# A helical minibinder for a bacterial DNA repair methyltransferase

The target was a bacterial methylated-DNA--protein-cysteine methyltransferase, a protein that repairs DNA by moving a methyl group from a damaged base onto one of its own cysteines.

Target sequence: MASPFTQKIIETIRAIPEGSVTTYGRVAALAGNRRGARQVARVLHTSSRTENLPWHRVINREGRISLGELQGYDEQKRLLQAEGVRFDETDRIDLERFGWPPFDPMVTGA

Starting binder: DEQQAELDDLFIYQAHYIVGIFFPPIDRLERRLAALGGRSRRIKRQIRRLERRLERSVERLERVFEARDAALAAQ

In silico complex, binder last:
């Protein structure tokens, strides 16, 4: 039986819209524990298949895919590009443009 | 702080590395099982074995990083 925090992580990931991305830390914060980024990654690996989660929409805090080249980097990039997400010339995604949830630049802690 | 964030980033990268080793063969077996109408005890057993190995590998990674967290905190 999944813990309440794990349940909230799953719900948060499922809610990421097509064409948007978010980070492990943002998922953790929305799920109620901003120090839970590692647990977000664990949920992705243990529950993505059984819960049919959009795992490809979660990236690291630098705006980069966290997978290695031989471990699915190209697949995640293709899935995101197919949804309209763009990578710059250094393979970073502009989190201000593509990040979810959208944030007001007037709010501190963005 | 920055050192803690770096450990989190490394954990996340390594956890996805482990998943990336196991998901392709599991996915291929699941597609093959679906092509057989879900009728293969042998393929179901192979999938379960890989899934258990994946889970154990991630649990081992967690223990390694708990030790690294403790070592960092002792500095």
């Amino acid at each position: 039986m999944a813990s309440p925090f794990t349940q909230k992580i799953i719900e948060t990931i499922r809610a990421i819209p097509e064409g948007s991305v978010t980070t492990y830390g943002r998922v953790a914060a929305l799920a109620g524990n901003r120090r839970g980024a590692r647990q977000v990654a664990r949920v992705l690996h243990t529950s993505s298949r059984t819960e049919n989660l959009p795992w490809h929409r979660v990236i690291n805090r630098e705006g980069r895919i966290s997978l290695g080249e031989l471990q699915g980097y190209d697949e995640q990039k293709r899935l995101l590009q197919a949804e309209g997400v763009r990578f710059d010339e250094t393979d970073r995604i502009d989190l201000e443009r593509f990040g979810w949830p959208p944030f007001d630049p007037m709010v501190t802690g963005a | 702080d920055e050192q803690q964030a770096e450990l989190d980033d490394l954990f996340i990268y390594q956890a996805h590395y482990i998943v990336g080793i196991f998901f392709p063969p599991i996915d291929r077996l699941e597609r093959r099982l679906a092509a057989l109408g879900g009728r293969s005890r042998r393929i179901k057993r192979q999938i379960r074995r890989l899934e258990r190995r994946l889970e154990r590998s991630v649990e081992r990674l967690e223990r390694v990083f708990e030790a690294r967290d403790a070592a960092l905190a002792a500095q």

The target's site combined helical residues, including Y24, A37, R38, A41, R42, L44 and H45, with loop residues such as N60, R61, S66, L67, L70 and Q71. The 75-residue binder met it mainly through helix 1, with support from helix 2. All structures and binding outcomes here were computed by a model, and none was measured in the lab.

Each variant carried one or more swaps and was compared with its parent, the best design up to that point. Swaps always refer to binder residues.

## The helical face and its flanking arginines

The first swap, A15F, replaced a helix 1 alanine that had no lasting contact with the target. Predicted affinity rose sharply, and the variant became the parent. The new ring lay against target A41, R42 and H45, probably filling space that a methyl group could not reach.

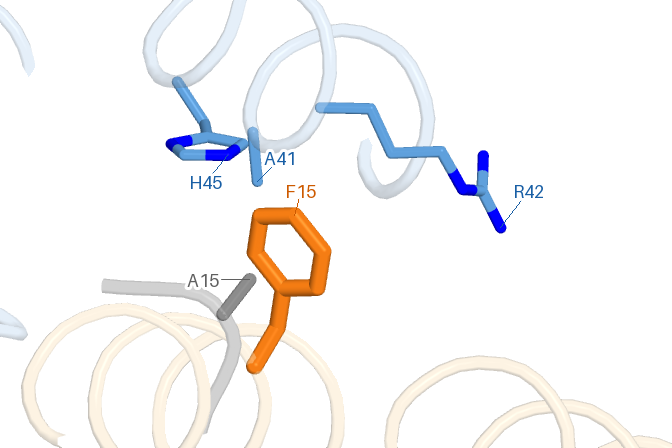
A15F is shown with the old side chain in gray, the new one in orange, and target A41, R42 and H45 in blue. Here and below, any dashes link polar atoms that lie close in one sampled model; some don't hold up in repeat predictions, and the text doesn't count them.

L7W enlarged a leucine that only grazed target R38. The result was a poorer predicted binder. Tryptophan reached the arginine no better, so the contacts did not explain the loss.

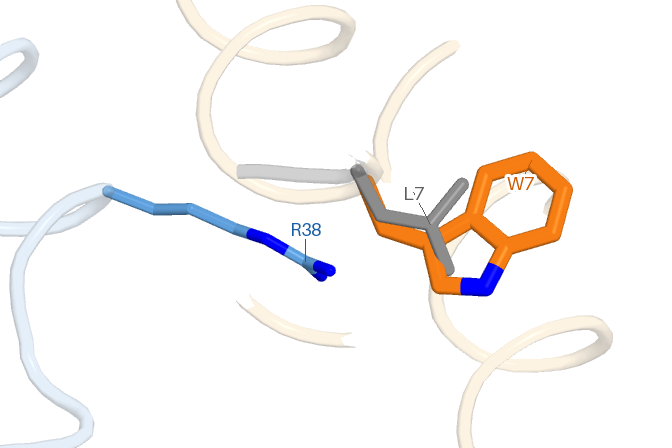
L7W is shown beside target R38.

A5W replaced an alanine resting against target R61. Predicted affinity hardly moved, and the parent stayed. Tryptophan also lay on R61, while binder E2 lost its salt bridge to that arginine, perhaps an even trade.

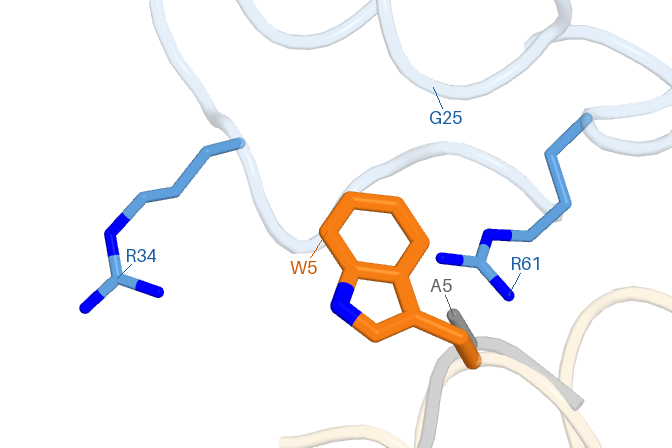
A5W is shown with target G25, R34 and R61.

## Between the target's helices and loops

In Y13E/H16W/L36R, the old tyrosine had brushed target S66, the histidine had hydrogen-bonded to target Y24 and leaned on S66 and L67, and the leucine had made no stable contact. This variant was predicted to bind more tightly and became the parent.

Binder E13 formed hydrogen bonds to target N60 and S66. W16 kept the histidine's contacts, spread onto target A41, L44 and H45, and added a backbone hydrogen bond with Q71. Binder F23 also settled against target L70 and Q71, while R36 stayed out of the interface. A carboxylate suits polar loop residues and an indole covers more surface than an imidazole, but this variant alone could not divide the credit.

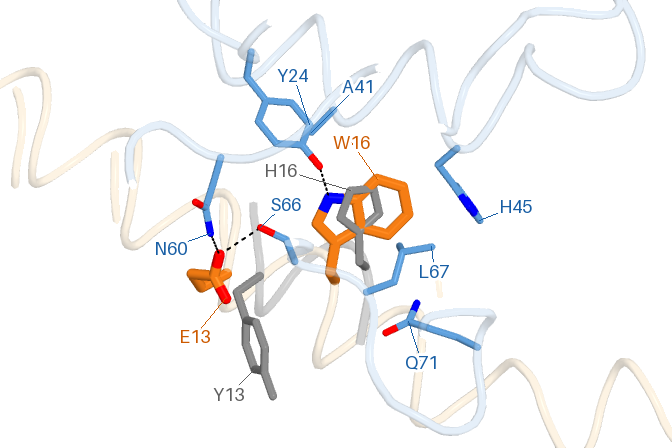
H16W and Y13E are shown with target Y24, A41, H45, N60, S66, L67 and Q71.

F11W/W16H/V19N changed the phenylalanine on target R38, the broadly engaged tryptophan, and a valine on target H45. Predicted affinity fell. W11 extended to target R42 and N19 hydrogen-bonded to H45, but H16 covered less of the site and binder E13 lost its hydrogen bonds. Those losses probably outweighed the additions.

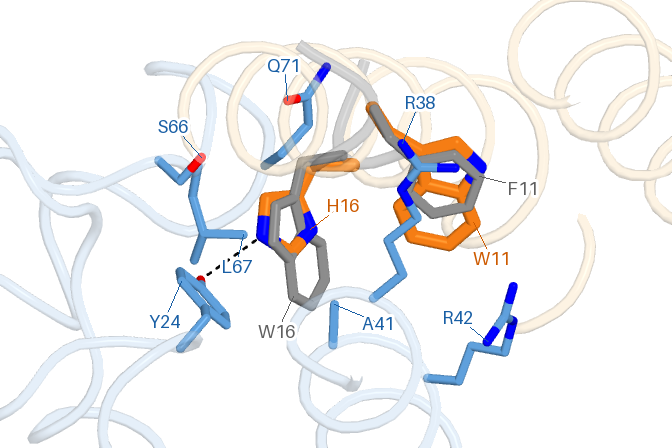
W16H and F11W are shown with target Y24, R38, A41, R42, S66, L67 and Q71.

## The edges near target R61 and R42

A5L altered an alanine that, in this parent, only skimmed target R61. It was expected neither to help nor to hurt, and was not kept. Leucine made fuller contact with R61 but, as with tryptophan, added bulk here seemed to earn little.

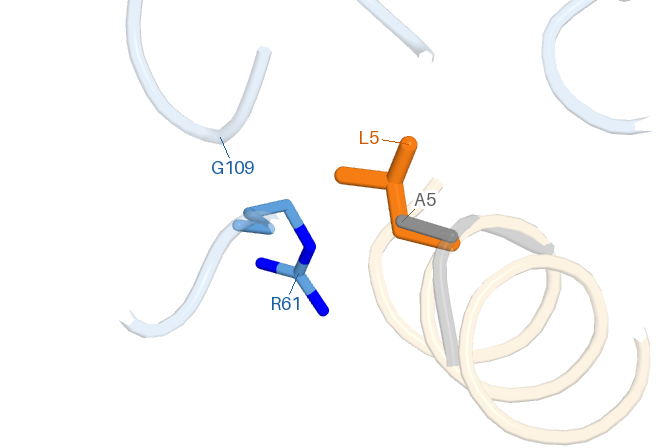
A5L is shown with target R61 and G109.

On helix 2, V58I lengthened a valine in marginal contact with target R42. Predicted binding was about the same, leaving the parent in place. Isoleucine remained just as peripheral, and a new salt bridge from binder E55 to R42 brought no evident benefit.

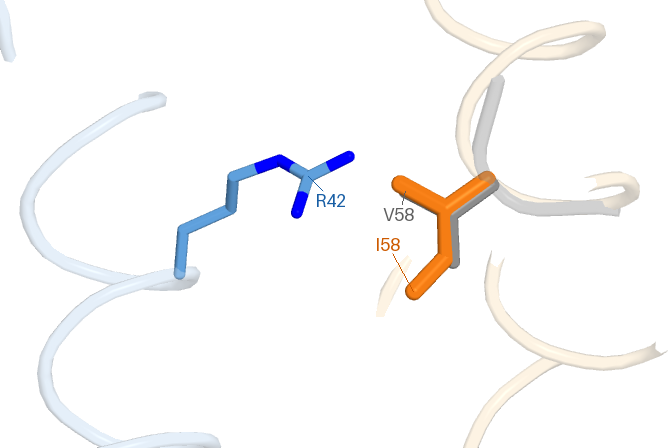
V58I is shown beside target R42.

## Target H45 and the L70–Q71 loop

E2D/V19N/G20L replaced the glutamate paired with target R61, the valine on H45, and a glycine at the fringe of Q71. The variant was predicted to bind far more weakly. The shorter D2 lost the salt bridge, and N19 hydrogen-bonded to H45. L20 lay on target L70 and Q71, which binder F23 no longer covered, so the leucine may have displaced a useful contact.

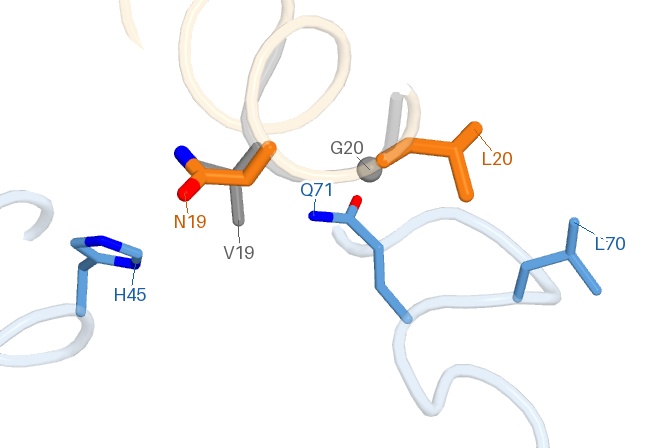
V19N and G20L are shown with target H45, L70 and Q71.

F11V/F23E/E62Q removed one ring from target R38, another from L70 and Q71, and an acid paired with R42. Together these swaps were expected to hurt. V11 still met R38, but E23 turned to hydrogen-bond with target H45, and neutral Q62 scarcely reached R42. Losing the loop contact and the charge pair were both plausible costs.

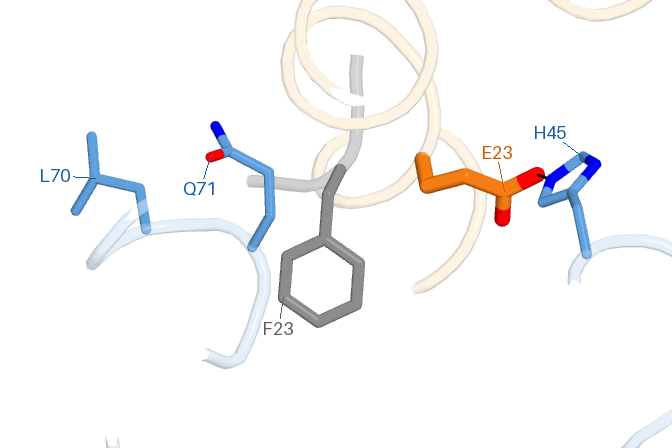
F23E is shown with target H45, L70 and Q71.

## Around target R38

F65D put an acid in place of a helix 2 phenylalanine that lay against target R38. Predicted affinity fell steeply, even though aspartate kept the contact and added a salt bridge. Elsewhere, binder E13 lost its hydrogen bonds. Arginine offers a flat guanidinium group and a hydrocarbon stem as well as charge, and covering these with a ring probably mattered more when binder D8 and D69 already supplied acids.

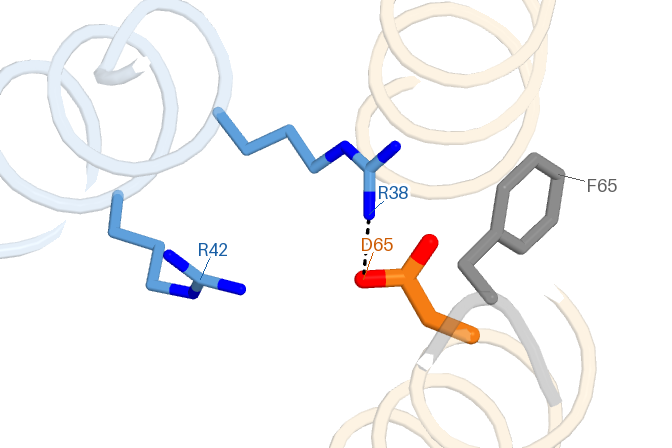
F65D is shown with target R38 and R42.

E2D/A5Q/F11Q changed the glutamate bridging to target R61, the alanine grazing it, and the phenylalanine on R38. The combination was predicted to impair binding. Q5 and Q11 rested on their respective arginines, but D2 lost steady contact. Either the shortened acid or the missing ring could have been responsible.

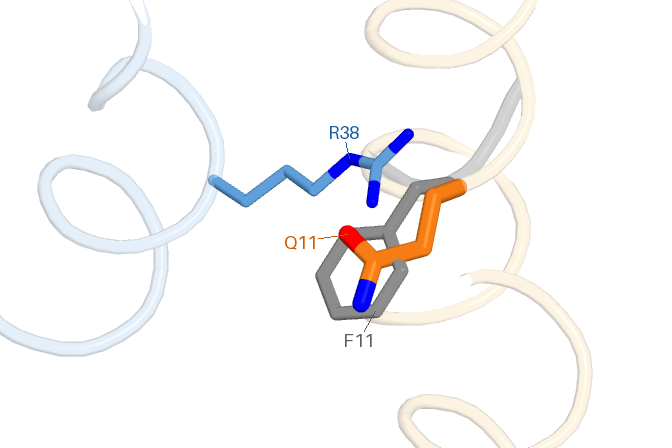
F11Q is shown beside target R38.

## Target Y24 and the N60–L67 stretch

E13Y restored the starting tyrosine in place of the glutamate bonded to target N60 and S66. This made a poorer predicted binder. Tyrosine only brushed S66, and binder F23 left target L70 and Q71. The single reversal supported a contribution from glutamate itself, probably through anchoring the polar loop.

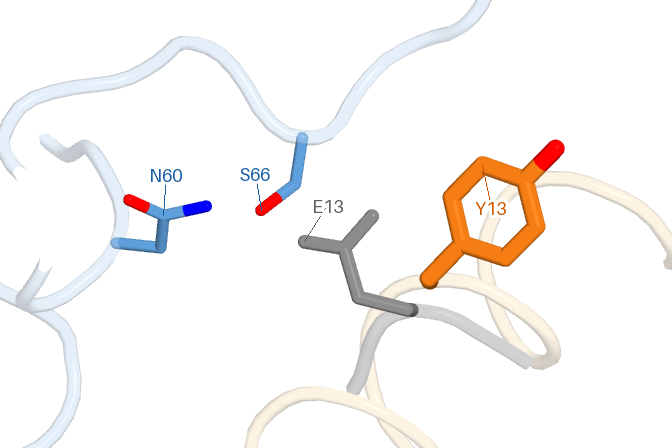
E13Y is shown with target N60 and S66.

W16H reversed only the tryptophan, which had bonded to target Y24 and Q71 and lain across A41, L44, H45, S66 and L67. The fall in predicted affinity was large. Histidine retained just Y24, S66 and L67, and binder E13 lost its hydrogen bonds. The indole's breadth therefore seemed important for spanning helix and loop. The milder loss in F11W/W16H/V19N hinted that its other swaps had partly compensated.

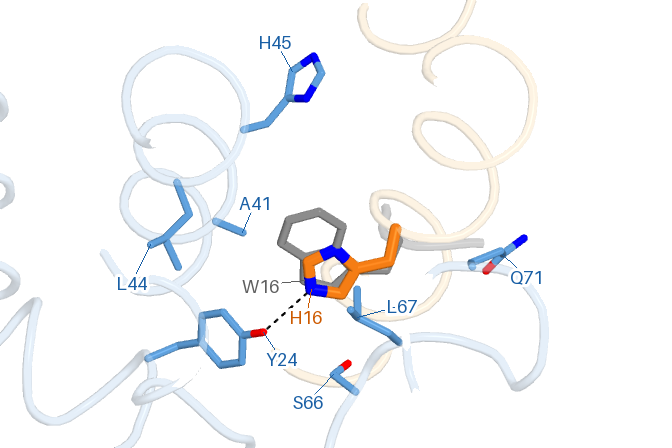
W16H is shown with target Y24, A41, L44, H45, S66, L67 and Q71.

## From the helical face to target Q71

G20I/L54M/E62D altered two residues in light contact with target Q71 and H45, respectively, and the glutamate paired with R42. Weaker binding was predicted. I20 met target L67 and Q71, M54 met H45, and D62 kept the salt bridge. However, binder E13 lost its hydrogen bonds and W16 slipped off S66, suggesting that the new contacts disturbed the existing fit.

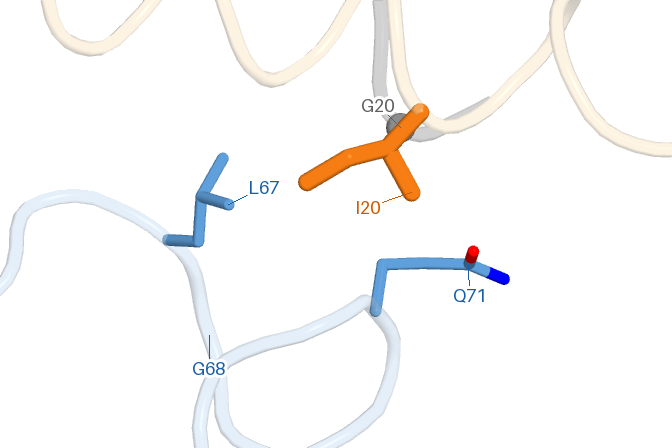
G20I is shown with target L67, G68 and Q71.

E6D/I12M/F65L replaced a glutamate skimming target R61, an isoleucine nestled against Y24, A37 and A41, and the helix 2 ring on R38. The variant was a much poorer predicted binder. D6 paired with R61 in place of binder E2, M12 kept the isoleucine's partners and added R38, and L65 still touched R38. Side-chain shape may have mattered more than contact alone, though no single swap could be blamed.

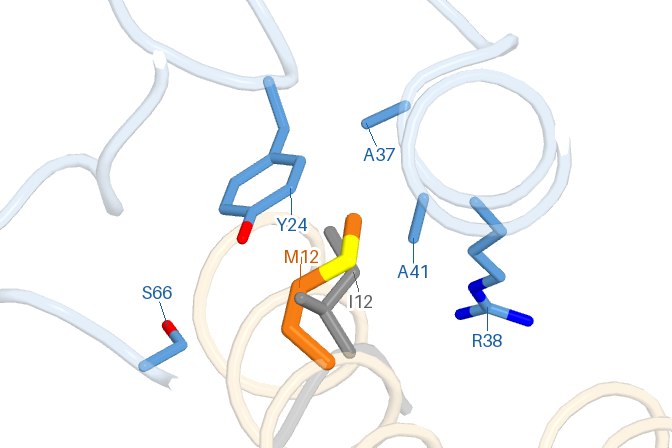
I12M is shown with target Y24, A37, R38, A41 and S66.

L7R/F23Y/L54D changed the leucines at the margins of target R38 and H45, along with the phenylalanine on L70 and Q71. Predicted affinity fell. Y23 shifted onto target H45, D54 hydrogen-bonded to that histidine, and R7 placed a positive charge near R38. Both repulsion and the lost loop contact probably worked against it.

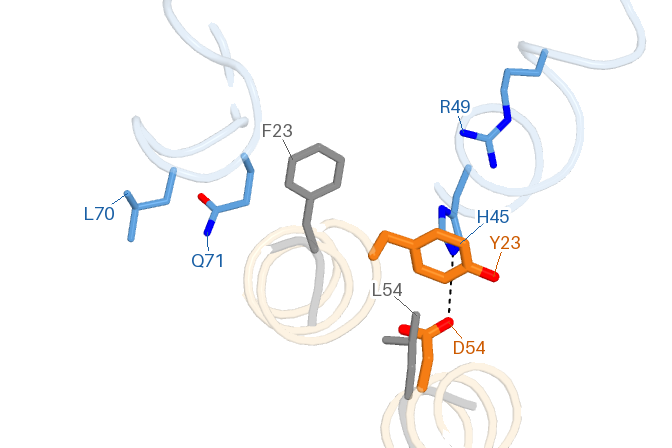
F23Y and L54D are shown with target H45, R49, L70 and Q71.

G20Q gave a side chain to the glycine that just reached target Q71. The swap was predicted to impair binding. Glutamine lay on target L70 and Q71, but binder E13 lost its hydrogen bonds and W16 its backbone bond with Q71. Together with the leucine and isoleucine variants, this suggested that bulk at position 20 kept the helix from seating well against the loop.

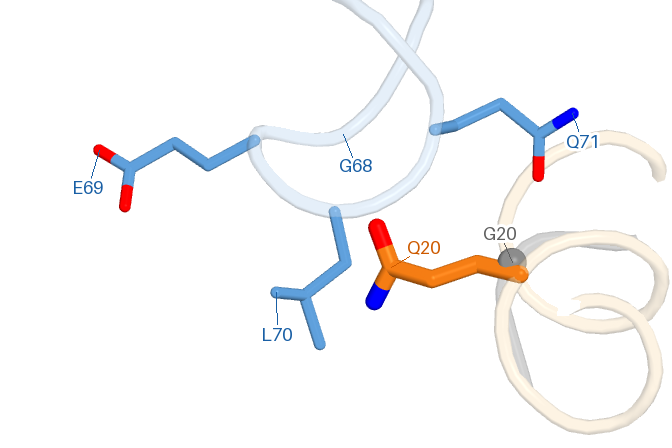
G20Q is shown with target G68, E69, L70 and Q71.

## The whole interface

The best design carried Y13E/A15F/H16W/L36R. It was predicted to bind far more tightly than the starting binder, and its interface was modelled with confidence.

Final binder: DEQQAELDDLFIEQFWYIVGIFFPPIDRLERRLAARGGRSRRIKRQIRRLERRLERSVERLERVFEARDAALAAQ

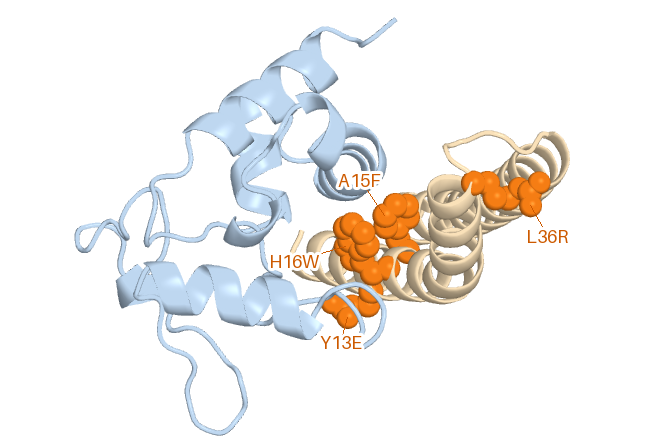
The final complex is shown with the target in pale blue, the binder in pale orange, and side chains that differ from the start as orange spheres.

The predictions favored a binder with an aromatic center: phenylalanine at 15 against target A41, R42 and H45, and tryptophan at 16 spanning helix and loop while bonding to Y24. They also favored glutamate at 13 for target N60 and S66, and phenylalanine at 65 over R38. Single swaps supported each of these choices. Combined swaps gave less direct support for keeping hydrophobic F11, I12, V19 and F23 on the binder, with its acids E2 and E62 facing target R61 and R42.

Extra bulk at binder positions 5 and 58 offered no predicted gain. The predictions argued against enlarging G20, putting tryptophan or perhaps a positive charge at 7, and trading the ring at 65 for another salt bridge. On this arginine-rich site, they favored acids working alongside well-fitted aromatic rings.